The target is an ABC transporter ATP-binding protein from Streptococcus pneumoniae.

Target sequence: MATFIGRTNIIPANLEKRSDGAYIVFSDGYALRMPALDQVEEQAIHVSIRPEEFIKDESGDIEGTISDSVYLGLNTEYFIETGFASKIQVSEESTFEEELQKGNRIRLRINTQKLNIFSADGSQNLIKGVNHGM

Starting binder sequence: HHYFSRRERRRLMRRVRRDFEKYRRMMGGYEDEEDRDLLIQLFAIRLEHKGDYELLRFLEELYQ

In silico complex, binder last:
Amino acid sequence: MATFIGRTNIIPANLEKRSDGAYIVFSDGYALRMPALDQVEEQAIHVSIRPEEFIKDESGDIEGTISDSVYLGLNTEYFIETGFASKIQVSEESTFEEELQKGNRIRLRINTQKLNIFSADGSQNLIKGVNHGM
Amino acid sequence: HHYFSRRERRRLMRRVRRDFEKYRRMMGGYEDEEDRDLLIQLFAIRLEHKGDYELLRFLEELYQ
């Protein structure tokens, strides 16, 4: 829905509270520990992840399949299917070593230090609390 | 599959501009071009949540 309007990946999820604190839980059960949300109540959320904050990592906890790739010179952009989203956009610096193609498997991790987490209705950034300057 | 007449487009454009500006002011602090794209995506999410499907479809058409 919203992802086709812009470049940022915005993915529906839930904030769950577990014995050690708050987690972001995606539709396929993939879960991320998020200490910044420990004081926020359980609720439906949207997770905002810029394309460069998905990081290629062979030991990563996200498995995906490349559905398209676009070489842009300094950067290569990939479109990837995962268990929690049918299409995410991932951007990385281009290298000379190898170029992943449609159908290739890839493993990723998320840079959790640079996420934005929004309330389900889009009115509030839950990591920064209420709206800034408004 | 519905598309909009010229008169409908003028009405909906005025609504998009007005409602998006109200939303942008509510959110605050999102000033550069990358933040504007994010705000437009969030605005679409908000329209969907509110059930404003006519405006949502119009917004989607603008960014096609």

All structures and outcomes described here come from computation, not from experiment.

## Mutant 1: M27V

According to the prediction, M27V makes the binder worse at holding the target. Met27, in the binder's first helix, lies against the target's Phe118 and Ser123. With valine, the binder has no reliable placement, so new contacts cannot be read. A short, β-branched side chain may lack the necessary reach, and it also suits a helix less well. The starting sequence remains the working design.

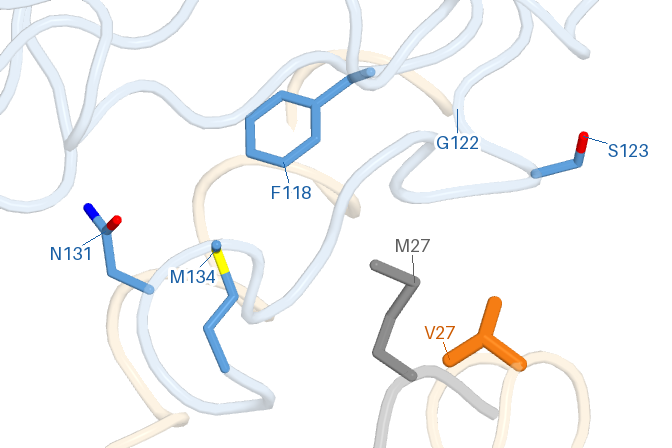
M27V near the target's Phe118 and Ser123, with the old side chain in gray, the new one in orange and target residues in blue. In every panel, a dashed line is a polar contact in that particular model; the description keeps to bonds found in a majority of the models.

## Mutant 2: L38E

The L38E variant should bind the target more tightly than the working design. Leu38, in the binder's second helix, rests on the target's Thr8, Ile10 and Phe118. Glutamate keeps the Phe118 contact and hydrogen-bonds to the target's Ser48 and Asn116. It probably suits this mixed surface because its carbon stem can lie against the ring while its carboxylate meets polar groups. L38E joins the working design.

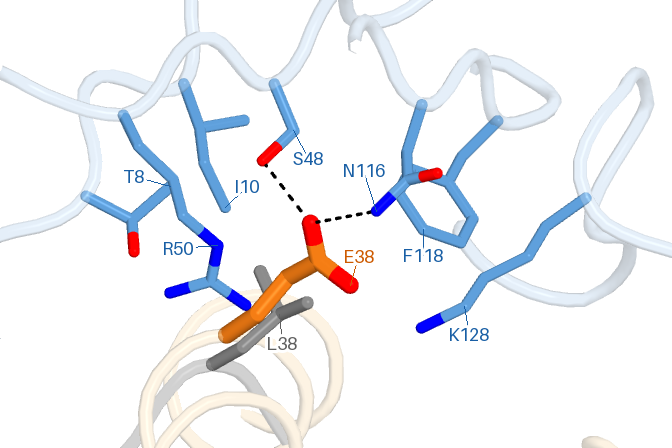
L38E among the target's Thr8, Ile10, Ser48, Asn116 and Phe118.

## Mutant 3: Y23F

For Y23F, the predicted outcome is a loss of affinity. Tyr23, in the first helix, hydrogen-bonds to the backbone of the target's Gly122. Phenylalanine touches that glycine but cannot make the bond. Since the side chains differ only by a hydroxyl, the missing bond is the likely cause. Tyr23 stays.

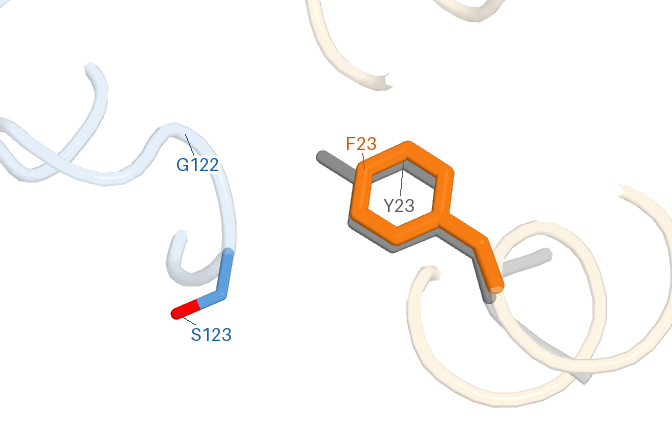
Y23F beside the target's Gly122 and Ser123.

## Mutant 4: L42M

Carrying L42M, the binder is expected to form a stronger interaction with the target than the working design does. Leu42, in the second helix, contacts the target's Ile10 and Phe118. Methionine keeps both and also reaches His46, suggesting that a longer, flexible chain fits these strand residues better. Elsewhere, the binder's Glu38, Ala44 and Arg46 gain contacts with the target's Thr8, Phe4 and Gly122, respectively. L42M is carried forward.

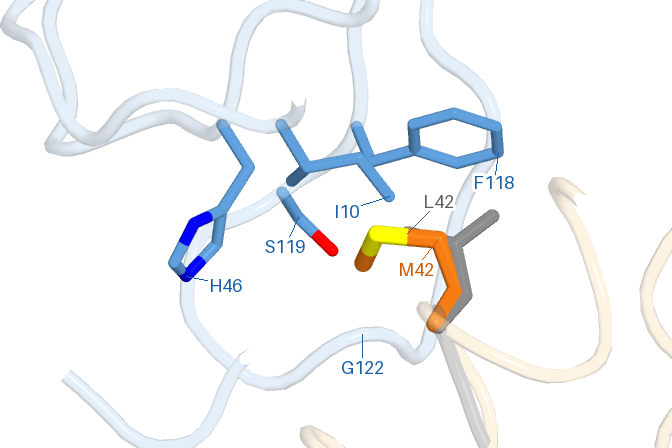
L42M with the target's Ile10, His46 and Phe118.

## Mutant 5: E38D+L59M

The prediction is that E38D+L59M makes the binder much worse at holding the target. Asp38 still hydrogen-bonds to the target's Ser48 and Asn116 and adds a bond to Thr8, but of Glu38's packing contacts it keeps only Phe118. In the third helix, Met59 loses the contact Leu59 makes with the target's Phe4, and the binder's Ala44 also leaves that ring.

The binder's Asp35 gains polar interactions with the target's Asn116 and Lys128, yet these do not rescue the mutant. Poorer packing may explain the loss, although neither mutation can be blamed separately. Both are discarded.

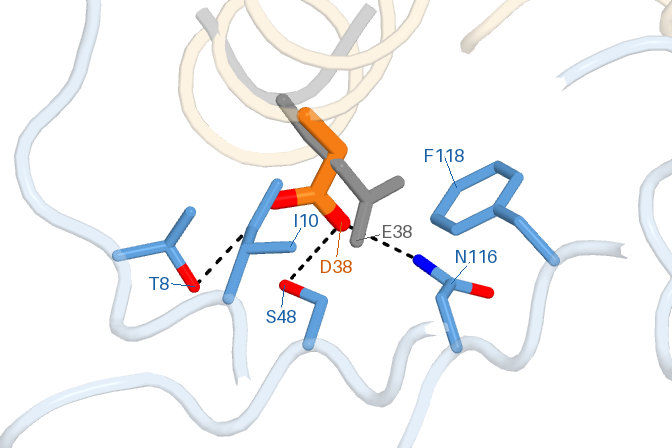
E38D among the target's Thr8, Ser48, Asn116 and Phe118.

## Mutant 6: E34M

The E34M variant should bind less tightly than the working design. Glu34, in the loop before the second helix, forms a salt bridge with the target's Arg50, though it also sits near the like-charged Glu52. Methionine contacts the target's Phe118 instead, and the binder's Ala44 and Leu59 lose touch with the target's Phe4. The new hydrophobic contact apparently cannot repay these losses. Glu34 is retained.

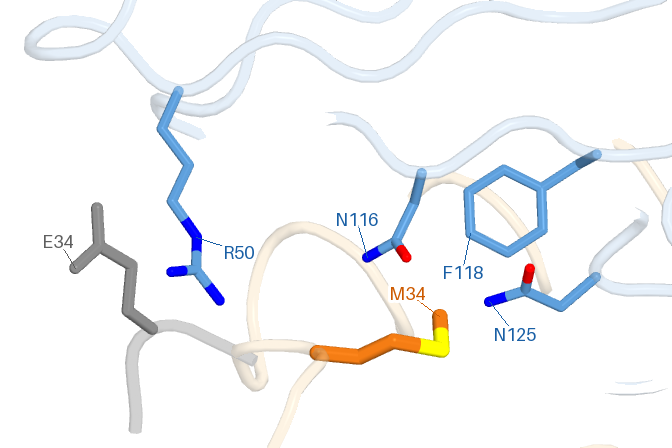
E34M near the target's Arg50 and Phe118, with the old binder laid onto the new pose.

## Mutant 7: R46F

For R46F, the predicted outcome is essentially no change in affinity. The binder's Arg46, in the second helix, makes a salt bridge and a backbone hydrogen bond with the target's Asp121 and touches Gly122. Phenylalanine gives up the polar interactions and lies against Gly122 and Ser123. Meanwhile, the binder's Asp37 gains hydrogen bonds to the target's Thr8, and its Ile40 meets the target's Phe4. Gains and losses may cancel. The working design keeps arginine.

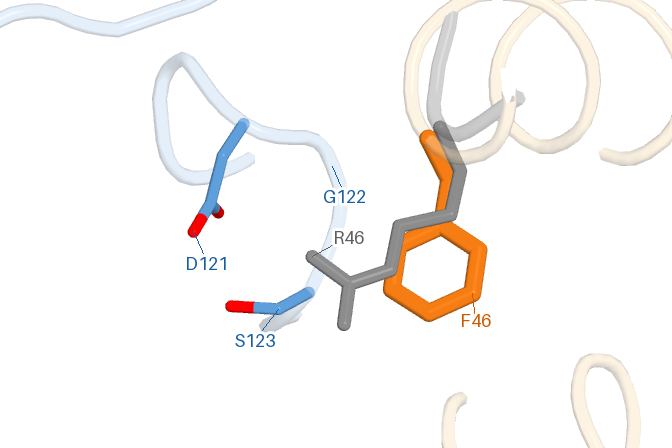
R46F beside the target's Asp121, Gly122 and Ser123.

## Mutant 8: E34H+Q41M+L59D

Carrying E34H+Q41M+L59D, the binder forms a far weaker predicted interaction than the working design. Beforehand, its Glu34 pairs with the target's Arg50, Gln41 in the second helix touches the target's Phe4 and Ile10, and Leu59 also meets Phe4. The mutant's position on the target is too uncertain to assign contacts. Removing an acid beside arginine while introducing one beside an aromatic ring could be costly, but the individual effects are unresolved. None of these mutations is kept.

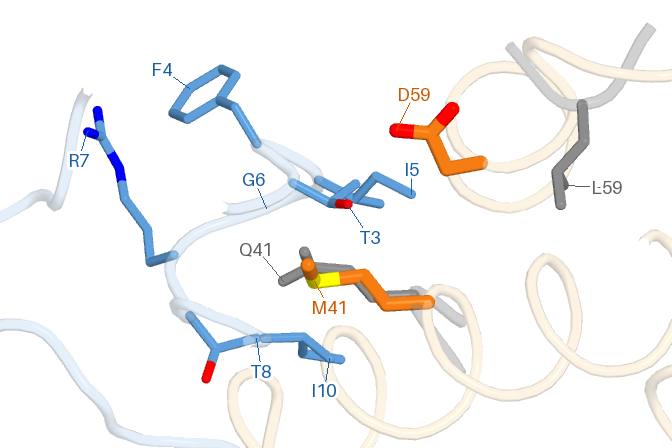
Q41M and L59D near the target's Phe4, Ile5, Thr8 and Ile10.

## Mutant 9: E38Y

According to the prediction, E38Y weakens the binder's hold on the target. Like Glu38, tyrosine contacts the target's Thr8, Ser48, Asn116 and Phe118, and it hydrogen-bonds to Asn116. However, the bond to Ser48 disappears, as do the contacts of the binder's Ala44 and Leu59 with the target's Phe4. A bulky ring with a hydroxyl seems a poorer match for this site than a flexible carboxylate. Glu38 stays.

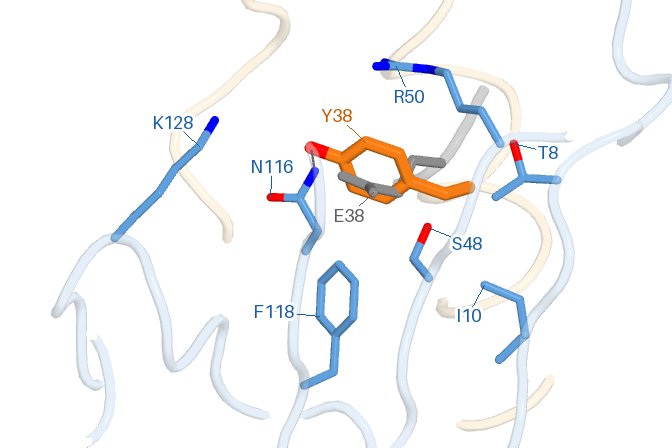
E38Y among the target's Thr8, Ser48, Asn116 and Phe118.

## Mutant 10: M27L+Q64M

The M27L+Q64M variant should bind more tightly than the working design. Met27 now spans the target's Phe118, Ser123, Gln124 and Asn125, whereas leucine touches only Gln124. The binder's terminal residue 64 has no lasting target contact as either glutamine or methionine, and some packing is lost at binder positions 34, 38 and 46. The contacts therefore do not explain the gain, and neither mutation can be credited alone. Both enter the working design.

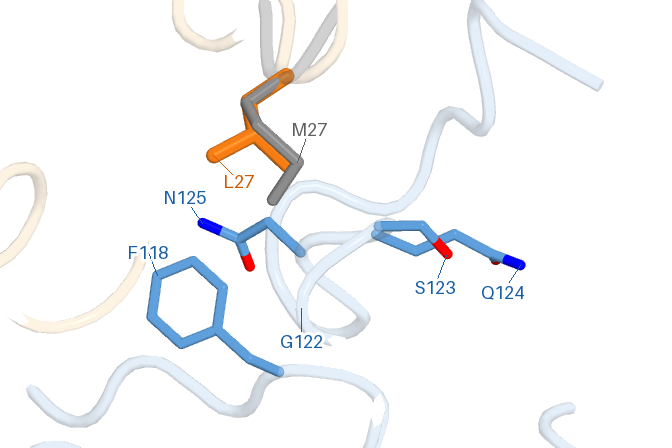
M27L near the target's Phe118, Ser123, Gln124 and Asn125.

## Mutant 11: D19E

For D19E, the predicted affinity is about the same as that of the working design. Neither acid at this first-helix position engages the target consistently, although the binder's Ile40 picks up a contact with the target's Ile5. Little effect is reasonable for a charge-preserving change outside the interface. Asp19 remains.

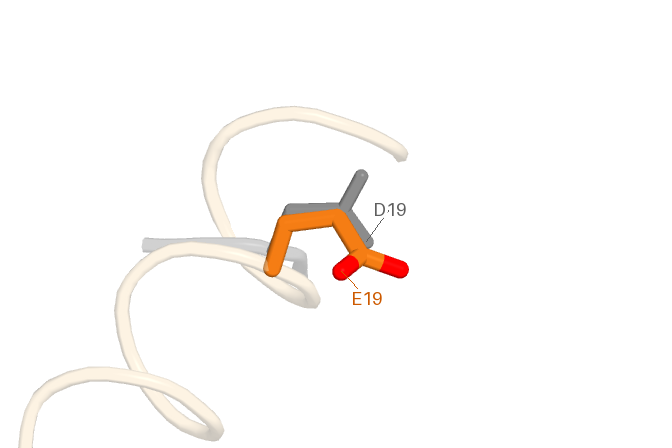
D19E, with no target residue close enough to be drawn.

## Mutant 12: M26K+E48L+L59N

With M26K+E48L+L59N, the modelled interaction is weaker than that of the working design. In the first helix, Lys26 loses the contact Met26 makes with the target's Ser123. In the second, Glu48 has no regular partner, and leucine only grazes the target's Thr3, Ile10 and His46. Residue 59 moves from the target's Phe4 to Ile5 on becoming asparagine. The binder also docks differently, which makes it hard to trace the loss to any one contact. The working design is unchanged.

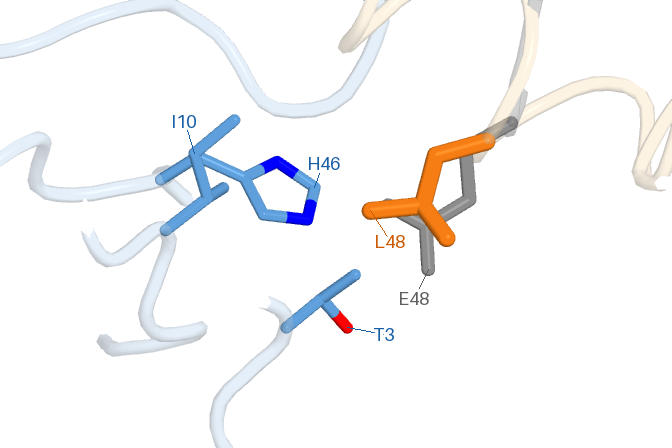
E48L near the target's Thr3, Ile10 and His46, with the old binder laid onto the new pose.

## Mutant 13: Y63F

The prediction is that Y63F makes the binder no better or worse at holding the target. Tyr63, in the third helix, rests against the target's Phe4, while phenylalanine rests against Ile5. In contrast to Tyr23, this tyrosine makes no hydrogen bond to the target, which may be why its hydroxyl is dispensable. The mutation is not adopted.

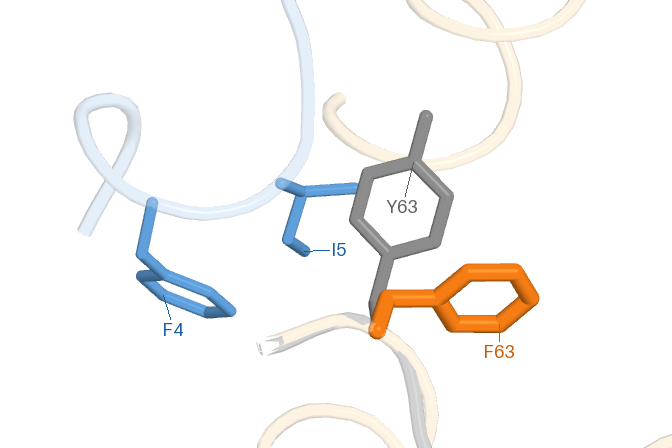
Y63F beside the target's Phe4 and Ile5.

## Mutant 14: L27F+M42N+I45L

The L27F+M42N+I45L variant should bind far less tightly than the working design. Before mutation, Leu27 touches the target's Gln124, Met42 covers its Ile10, His46 and Phe118, and Ile45 in the second helix also meets His46. Afterwards, no dependable binding arrangement emerges. A short, polar asparagine on the largely hydrophobic patch is a plausible cause, but the added bulk at 27 and altered branching at 45 may also matter. The whole set is dropped.

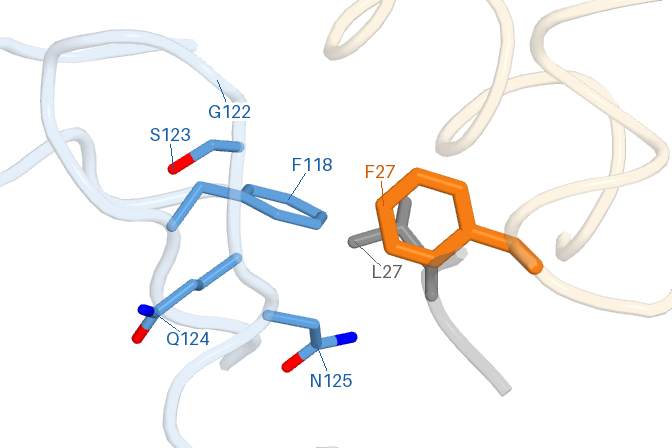
L27F near the target's Phe118, Ser123 and Gln124.

## Mutant 15: Y30H+R36E+E60D

For Y30H+R36E+E60D, the predicted outcome is a gain of affinity. Tyr30, in the loop after the first helix, hydrogen-bonds to the target's Asn125 and touches Lys128, and histidine keeps neither contact. Positions 36 and 60, in the second and third helices, have no persistent target partners before or after.

The binder shifts, however. Its Leu27 reaches the target's Phe118, Asp35 hydrogen-bonds to the target's Thr8, and Asp37 trades the target's Gly6 for Arg7, while Tyr63 leaves the target's Phe4. The benefit may therefore be indirect, arising from how the binder sits, and it cannot be assigned to one mutation. All three are carried forward.

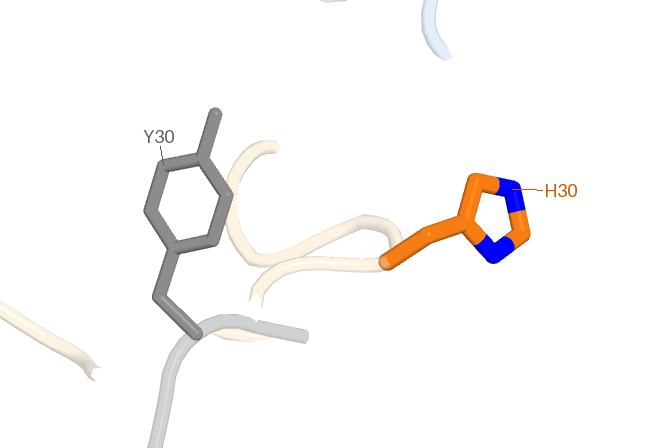
Y30H, with the old binder laid onto the new pose and no target residue close enough to be drawn.

## Mutant 16: M26L

Carrying M26L, the binder forms a predicted interaction that roughly matches that of the working design. Methionine and leucine both lie against the target's Ser123, so either nonpolar chain appears adequate for this loop contact. Met26 stays.

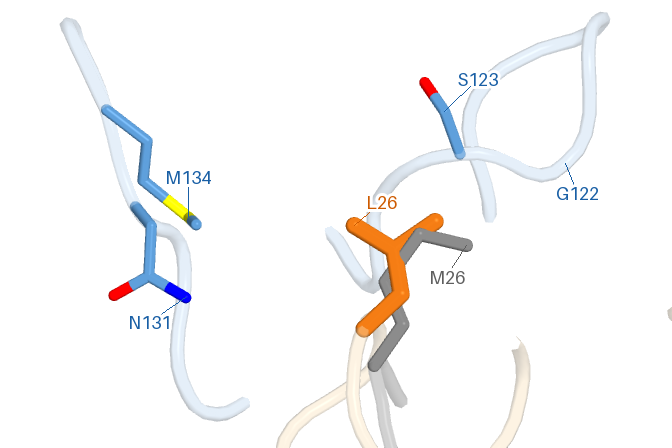
M26L beside the target's Gly122 and Ser123.

## Mutant 17: M42L

According to the prediction, M42L makes the binder worse at holding the target. Leucine keeps the target's Ile10 and Phe118 but no longer reaches His46. The binder also loses the contacts from Leu27 to the target's Phe118 and from Asp35 to its Thr8. This reverses mutant 4 in a different background and again points to methionine's reach as useful. Met42 is retained.

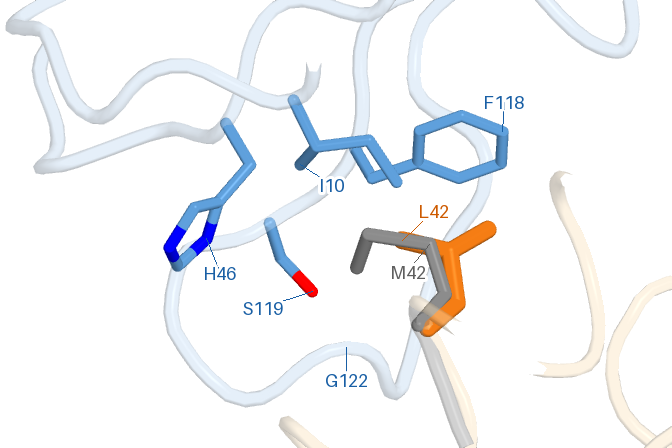
M42L with the target's Ile10, His46 and Phe118.

## What the target favors

The best design overall is mutant 15, which carries M27L+Y30H+R36E+L38E+L42M+E60D+Q64M. Its interface is modelled with confidence, and its predicted binding is far better than that of the starting design.

Final binder sequence: HHYFSRRERRRLMRRVRRDFEKYRRMLGGHEDEEDEDELIQMFAIRLEHKGDYELLRFLDELYM

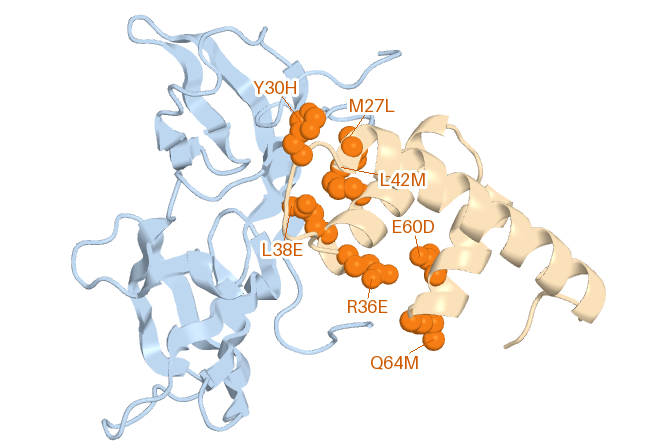
The whole final complex, with the target in pale blue, the binder in pale orange and side chains that differ from the start as orange spheres.

The predictions favor a second helix that matches both the nonpolar and polar parts of the target's strands. Position 42 prefers methionine, which spans the target's Ile10, His46 and Phe118. Position 38 prefers glutamate, which packs against Phe118 while hydrogen-bonding to Ser48 and Asn116. Alongside them, the binder's Ile45 covers the target's His46, and Gln41 touches the target's Ile10 and bonds to the Thr8 backbone, though neither is tested alone.

Along the target's loop from Asp121 to Gln124, the predictions favor tyrosine at binder position 23 for its bond to the Gly122 backbone. Methionine or leucine serves at 26, and leucine is accommodated at 27. The binder's Arg46 and His49 meet the target's Asp121, although phenylalanine does about as well at 46.

Acidic binder residues complement the target's arginines, with Asp35 pairing with Arg50 and Asp37 with Arg7. Glutamate is also preferred to methionine at 34, even though it has no steady contact in the final model.

The single changes that the predictions advise against are phenylalanine at 23, valine at 27, methionine at 34, and leucine or tyrosine at 38, as well as leucine at 42. Aspartate at 38, asparagine at 42 and replacements of Leu59 also deserve caution, but these appear only in combination with other mutations.